# Minibinder substitutions against CheW

The target is the chemotaxis protein CheW from a Candidatus Woesearchaeota archaeon.

Target sequence: MDEDQLIIFKLGEEEFGVSIQDVREIITVPEITKIPDVEDYVLGIINLRDKIISIIDIEKKLKLLPDMNTKEKRIIIVEIQGEEIGILVDSCNQVLRLDGKSIDNAPETIIKKIGAGFIKGVGKVEDRLIILLDMEMLLGDHIITVSNNDKPISQKKVSKKTKKSDNKK

Starting binder: NYSKKEIEEIKQFLRDLKSQLKERFPDKEGDDNYKLIMELMSDMLENIDKMTSEQIENQLEFILFQIRGFIERQ

Here is the predicted structure of the unmutated complex.
């Protein structure tokens, strides 16, 4: 039987899982540098070993109620498409093994709450239900890269300069 | 299901890890991530006799994952 190890985290009272192979590290919440003119669920950026990593508030992105207890909050650094993104979670203190055949379709109540497009399924471990998020669907449009073929921040600023130069011609 | 001897070996492994981290990072005792890792190991040492084999294995993996991340950040 194939087993997959999941990093377990909480958003509110719900337990969520992500494959340990997709997680680079889990850290306490450092000082986050705010970015102007971004979606409200983008908390900002951090500098981690000379890499700029975007930090996403998953509760806000999923339109869940925030947990006001900040002591247990963690940032999970996930790797998506070779790039690192941080997600803010209410707690993260556990690994669980999940048999791949124990993954079922998500119940309708969870789908209504979260949205079907963000859910891979629901895993059962003993008496616990673990919601498996599709991290690529959830985070794929928030990749900040300096080595990516697409340079969204650089393109934004360069496009302004290029248009200014073209006006002189 | 771990034997009493195997439980003592796991306890000693955790004690050795705590010692190695203290020796390697003497200036990090105030770091929140360092404190978290030390607390995870201390809590496991206190409770391992009450844990199932699956709980032990899962908690070891989490602790080692956290230590790897801490070391790589240094």
């Amino acid at each position: 039987m194939d087993e997959d190890q999941l990093i377990i985290f909480k958003l509110g009272e719900e337990e969520f899982g992500v494959s340990i192979q997709d997680v680079r590290e889990i850290i306490t919440v450092p000082e986050i540098t705010k970015i102007p003119d971004v979606e409200d669920y983008v908390l900002g950026i951090i500098n981690l070993r000379d890499k700029i990593i975007s930090i996403i508030d998953i509760e806000k992105k999923l339109k869940l109620l925030p947990d006001m207890n900040t002591k247990e909050k963690r940032i999970i650094i996930v790797e998506i498409q070779g790039e690192e993104i941080g997600i803010l979670v209410d707690s993260c203190n556990q690994v669980l093994r999940l048999d791949g055949k124990s993954i079922d379709n998500a119940p309708e109540t969870i789908i209504k709450k979260i949205g079907a497009g963000f859910i891979k399924g629901v895993g059962k471990v003993e008496d616990r239900l673990i919601i498996l998020l599709d991290m690529e669907m959830l985070l794929g449009d928030h990749i900040i890269t300096v080595s990516n073929n697409d340079k969204p921040i650089s393109q934004k600023k360069v496009s302004k300069k290029t248009k200014k130069s073209d006006n002189k011609k | 299901n771990y034997s009493k001897k195997e439980i003592e070996e796991i306890k000693q492994f955790l004690r050795d890890l705590k010692s190695q981290l203290k020796e390697r990072f003497p200036d990090k005792e105030g770091d929140d991530n360092y404190k978290l890792i030390m607390e995870l190991m201390s809590d496991m040492l206190e409770n391992i006799d009450k844990m199932t084999s699956e709980q032990i294995e899962n908690q070891l993996e989490f602790i080692l994952f956290q230590i790897r991340g801490f070391i790589e950040r240094q």

Every structure here, and every gain, loss or tie, is computed rather than measured.

## Round 1: N33V+G69E

N33V+G69E scores below the starting design, which remains the parent. Binder Asn33, on helix 2, lies against target Ile27 and hydrogen-bonds to Thr28, while Gly69 on helix 3 grazes target Glu25. Valine removes a polar group and glutamate may repel Glu25, but the variant has no reliable placement and neither substitution can be singled out.

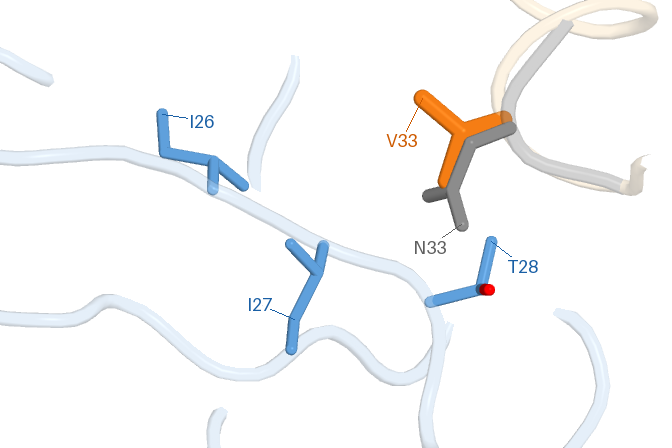
N33V on the parent's pose, with the old side chain gray, the new one orange, and target Ile26, Ile27 and Thr28 blue. Throughout, dashed lines are the polar contacts of just the one model drawn; the text counts only contacts that most of the models share.

## Round 2: N33H

With N33H alone, the modelled interaction gets weaker. Histidine can still hydrogen-bond, but its rigid ring may fit poorly beside target Ile27 and Thr28. Its contacts remain uncertain.

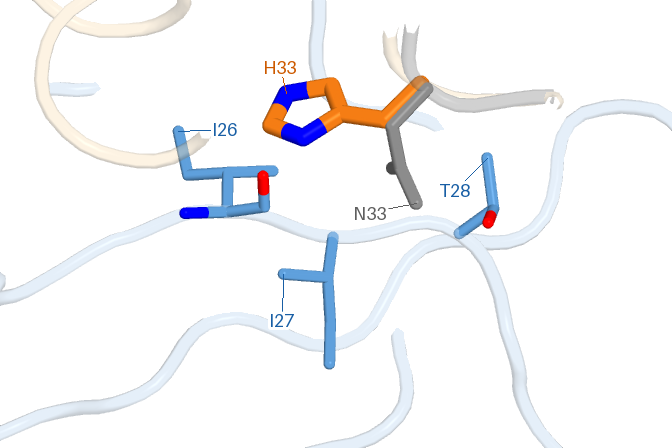
N33H on the parent's pose, beside target Ile26, Ile27 and Thr28.

## Round 3: N33D+E54S+N58F

N33D+E54S+N58F scores below the parent. Aspartate brings a charge toward target Thr28. On helix 3, serine removes an acid near target Glu126, and phenylalanine replaces an amide resting on target Val95 and Leu96. Those last changes look chemically reasonable, but no dependable pose emerges to show their effects.

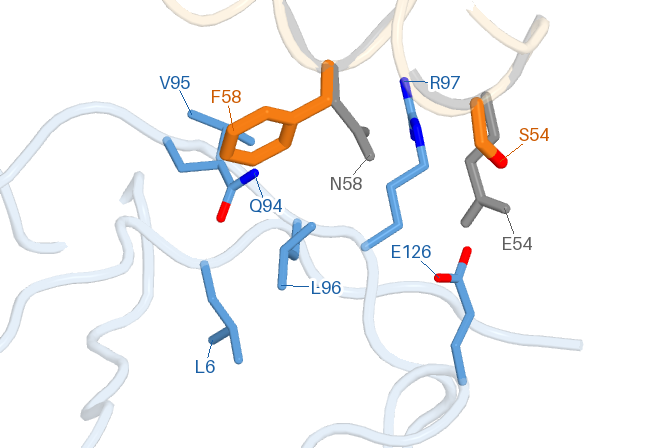
N58F and E54S on the parent's pose, near target Val95, Leu96 and Glu126.

## Round 4: N33A+E61K+F65H

N33A+E61K+F65H weakens the modelled interaction and leaves the binder's placement unclear. Alanine strips the amide from position 33, and lysine puts a positive charge near target Arg97. Histidine makes binder position 65 more polar, where phenylalanine sits against target Ile7, Ile20 and Val23. Any of these could contribute.

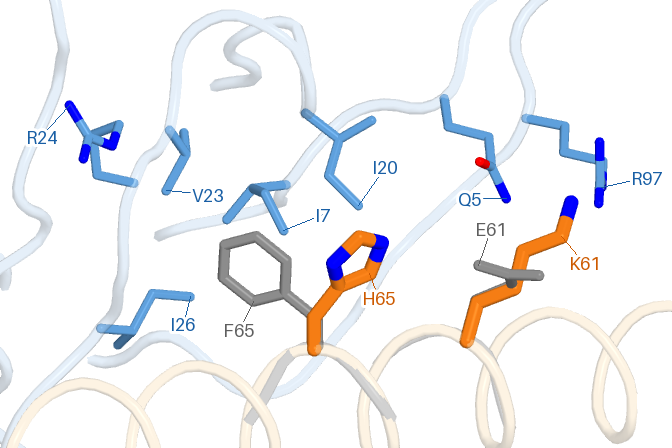
F65H and E61K on the parent's pose, with target Gln5, Ile7, Ile20, Val23 and Arg97.

## Round 5: R73M

R73M scores below the parent. Binder Arg73, at the end of helix 3, touches target Ile27 and forms a salt bridge with Glu25. Methionine is long but uncharged, so losing the ion pair may explain why no convincing pose is found.

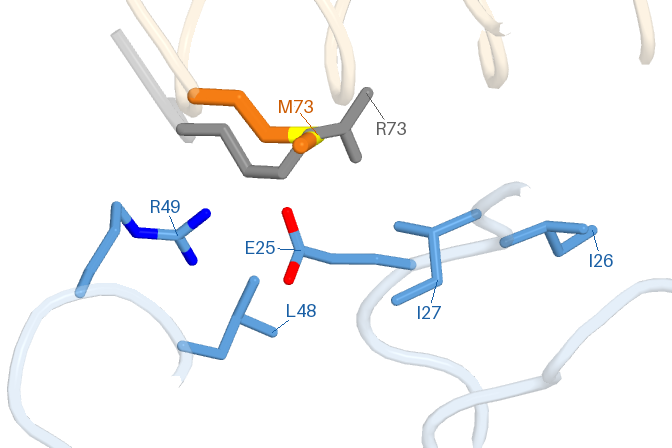
R73M near target Glu25, Ile27 and Arg49.

## Round 6: N33Q

N33Q makes the modelled interaction much stronger, and this variant becomes the parent. The pose shifts, and the longer amide leaves target Ile27 and Thr28 for Glu25. Binder Asp32 trades its packing against target Thr28 for Ile27 and gains a backbone-to-backbone hydrogen bond with Thr28. Binder Asp31 forms a salt bridge with target Arg49.

Binder Asn58 and Phe65 lose contact with target Val95 and Glu25, respectively. The extra methylene appears to pay for this by letting neighboring residues settle into better positions.

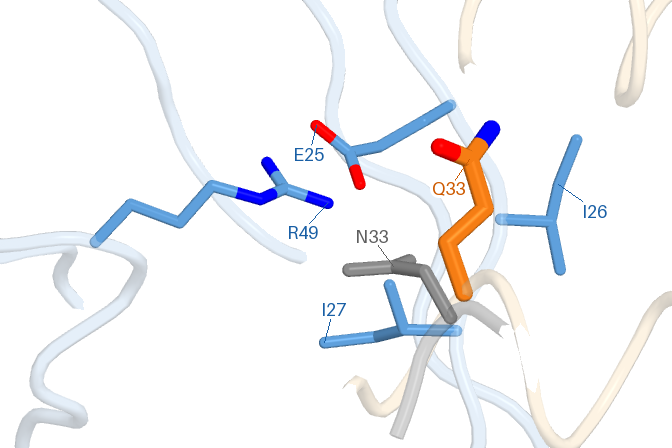
N33Q with the earlier binder laid onto the new pose, beside target Glu25, Ile26, Ile27 and Arg49.

## Round 7: E54M

E54M scores far below the new parent. Binder Glu54 sits against target Glu126, so a neutral replacement might be expected to relieve repulsion. Instead the binder cannot be placed reliably, a result the old contacts do not explain.

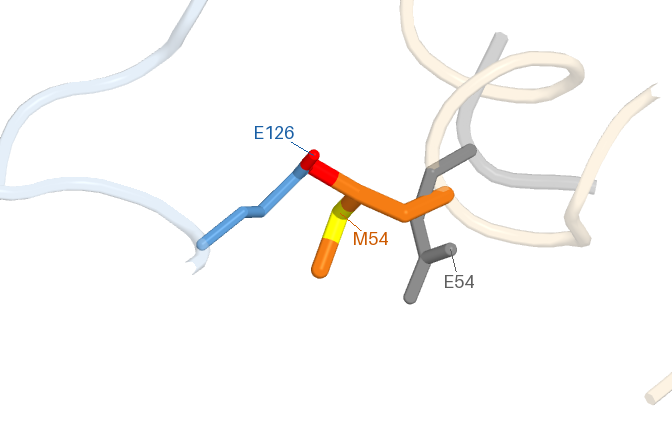
E54M beside target Glu126.

## Round 8: R73M

When R73M is repeated with Gln33 in place, the modelled interaction gets much weaker and the pose is uncertain. Binder Arg73 lies near the like charge of target Arg49 in this parent but still pairs with Glu25. That salt bridge seems to outweigh the repulsion.

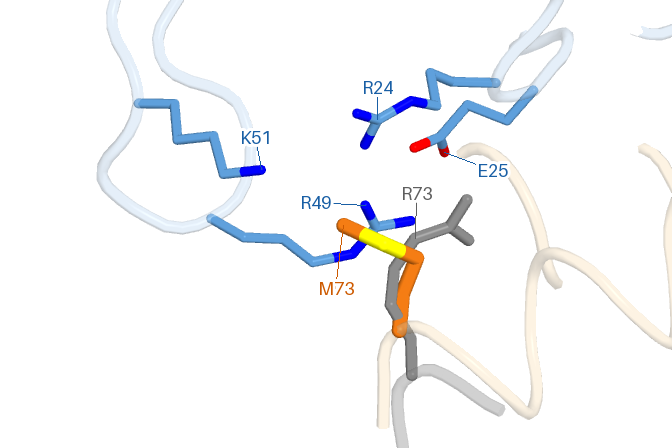
R73M on the parent's pose, with target Arg24, Glu25, Arg49 and Lys51.

## Round 9: L36A+F65W

L36A+F65W scores above the parent, and both substitutions are kept. Binder Leu36 touches target Ile26, Ile27, Thr28 and Arg74, whereas alanine retains only Ile27. Tryptophan lays a larger ring on the same hydrophobic patch as phenylalanine: target Ile7, Ile20 and Val23.

Binder Leu40 now reaches target Asn93, while binder Gln66 loses its hydrogen bond to the target's Ile26 backbone. Less bulk on helix 2 may complement more on helix 3, though neither change is tested alone.

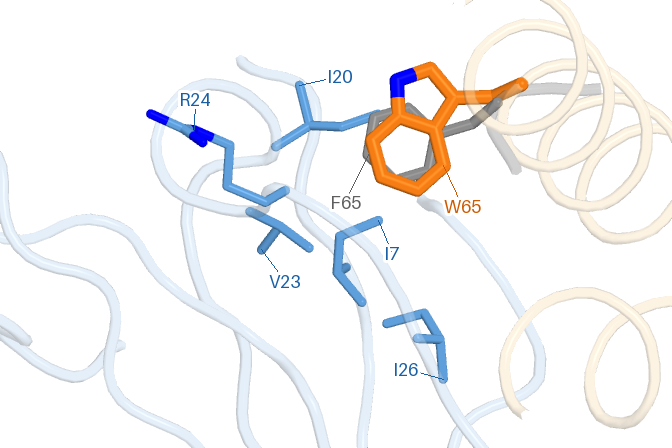
F65W with target Ile7, Ile20, Val23, Arg24 and Ile26.

## Round 10: D31E+D32G+K35W

D31E+D32G+K35W leaves the modelled interaction much weaker. Binder Glu31 keeps its charge yet loses the salt bridge to target Arg49, suggesting that length matters. Binder Gly32 preserves the bond between its backbone and that of target Thr28, but gives up the other hydrogen bonds there and the contact with Ile27. Binder Trp35, like lysine, only brushes Thr28.

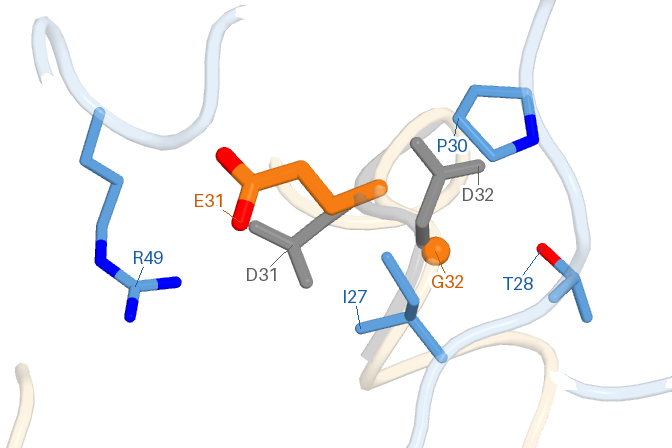
D32G and D31E near target Ile27, Thr28, Pro30 and Arg49.

## Round 11: A36G+D43E+E54D

A36G+D43E+E54D scores below the parent. Glycine removes the methyl group resting on target Ile27 and may loosen helix 2. The acid swaps leave binder positions 43 and 54 facing like charges, target Glu72 and Glu126 respectively.

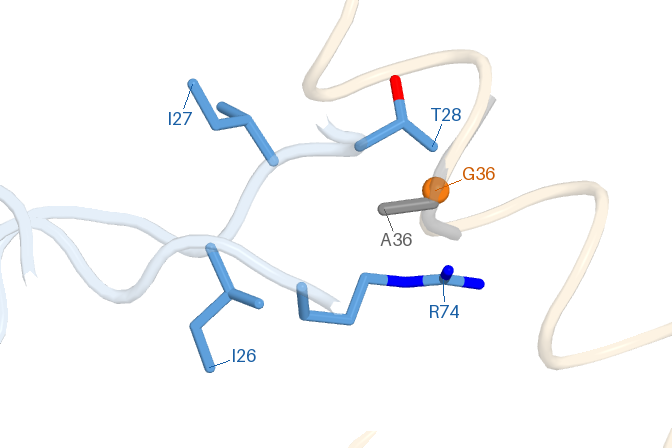
A36G with target Ile26, Ile27, Thr28 and Arg74.

## Round 12: D31L+A36L+L40K

With D31L+A36L+L40K, the design scores far below the parent. Binder Leu31 cannot form the salt bridge to target Arg49, Leu36 restores bulk beside target Ile27, and Lys40 adds charge where leucine meets target Asn93. No trustworthy pose shows which matters most.

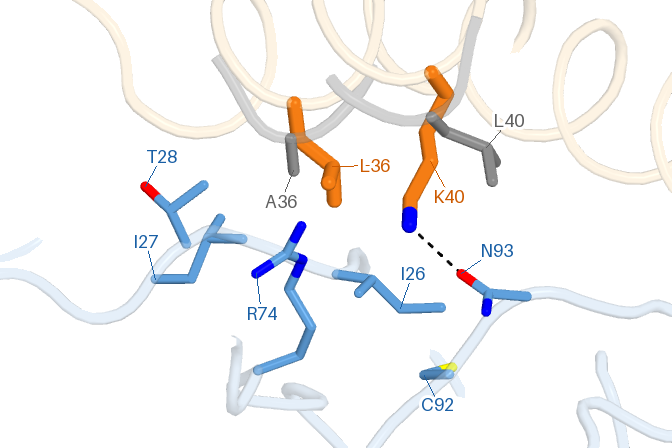
A36L and L40K near target Ile27, Arg74, Cys92 and Asn93.

## Round 13: E54F

E54F strengthens the modelled interaction and is carried forward. An acid near target Glu126 gives way to a ring lying against Leu96, Val125 and Glu126, and binder Gln59 gains contact with target Asn93. Since methionine fares badly here in an earlier parent, the benefit probably involves aromatic packing beyond simple charge removal.

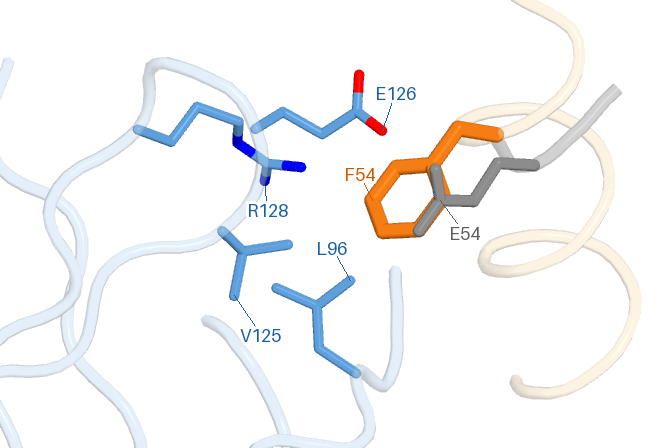
E54F with target Leu96, Val125, Glu126 and Arg128.

## Round 14: M44L+Q66N+I71V

M44L+Q66N+I71V scores above the parent and replaces it. Binder positions 44 and 71 make no persistent target contact before or after, and the shorter Asn66 largely withdraws from target Ile26. The contacts do not account for the gain.

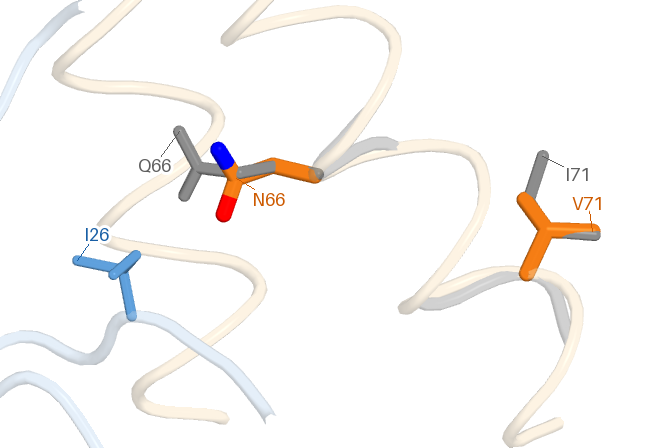
Q66N and I71V with target Ile26.

## Round 15: D32E

D32E leaves the modelled interaction essentially unchanged, so the parent keeps aspartate. Glutamate retains the contact with target Ile27 and the hydrogen bonds from its own backbone to Thr28. It loses a side-chain bond to Thr28 but reaches target Pro30, apparently an even trade.

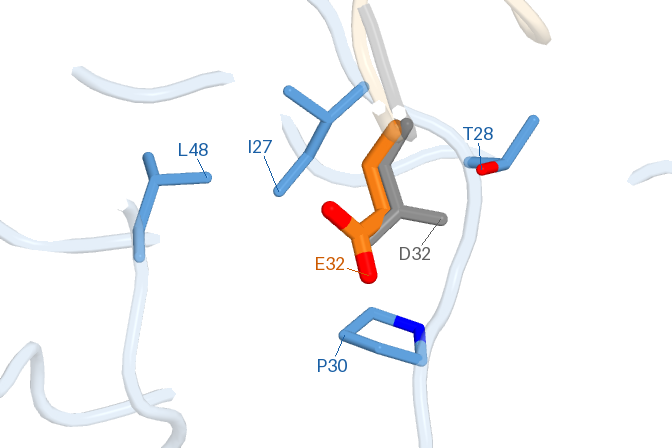
D32E beside target Ile27, Thr28, Pro30 and Leu48.

## Round 16: A36L+F54M

A36L+F54M scores below the parent. Leucine regains target Ile26 and Arg74, but methionine loses the ring's packing against target Leu96 and Val125 and only skims Glu126. Binder Gln33 also loses a hydrogen bond to target Arg49, and binder Asn58 parts from Leu96. This fits a preference for a ring at position 54, although Leu36 may share the cost.

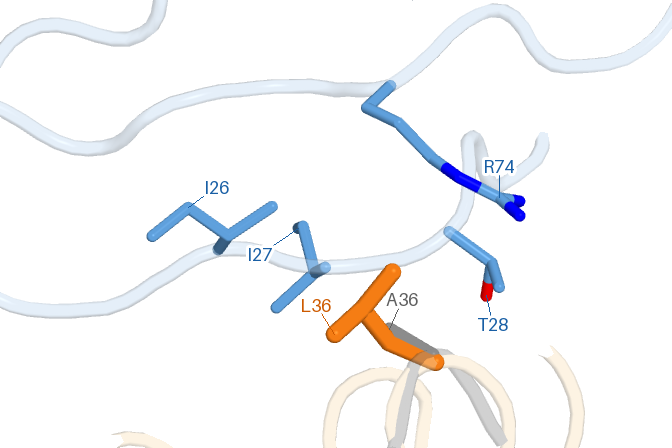
A36L near target Ile26, Ile27, Thr28 and Arg74.

## N33Q+L36A+M44L+E54F+F65W+Q66N+I71V

The design from round 14 is the best overall, scoring far above the start with a confidently predicted interface.

Final binder: NYSKKEIEEIKQFLRDLKSQLKERFPDKEGDDQYKAIMELMSDLLENIDKMTSFQIENQLEFILWNIRGFVERQ

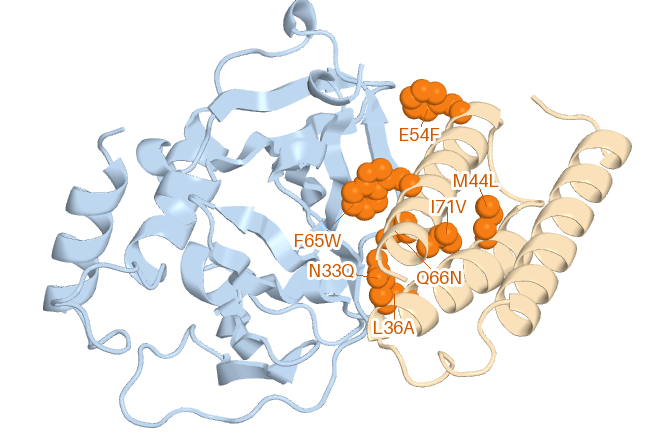
The final complex, with CheW pale blue, the binder pale orange and its substituted side chains as orange spheres.

## What CheW wants from a binder

The predictions favor aromatic side chains along binder helix 3: Phe54 on target Leu96 and Val125, Trp65 on target Ile7, Ile20 and Val23, and the never-varied Phe62 on target Ile7, Ile26 and Cys92 through Val95. Salt bridges accompany them, from binder Glu61 to target Arg97 and binder Arg73 to target Glu25.

In and just before helix 2, they favor polar groups of suitable reach. Binder Gln33, the largest isolated gain, joins Asp31 at target Arg49. Either acid serves at position 32, whose backbone bonds to target Thr28, and binder Glu39 pairs with target Arg74. Alanine is favored at position 36, though only on evidence from combined substitutions.

The clearest choices to avoid are histidine at binder position 33 and methionine at 54 or 73. Combined substitutions also argue, less firmly, against replacing Asp31, glycine at 32 or 36, lysine at 40 or 61, and histidine at 65.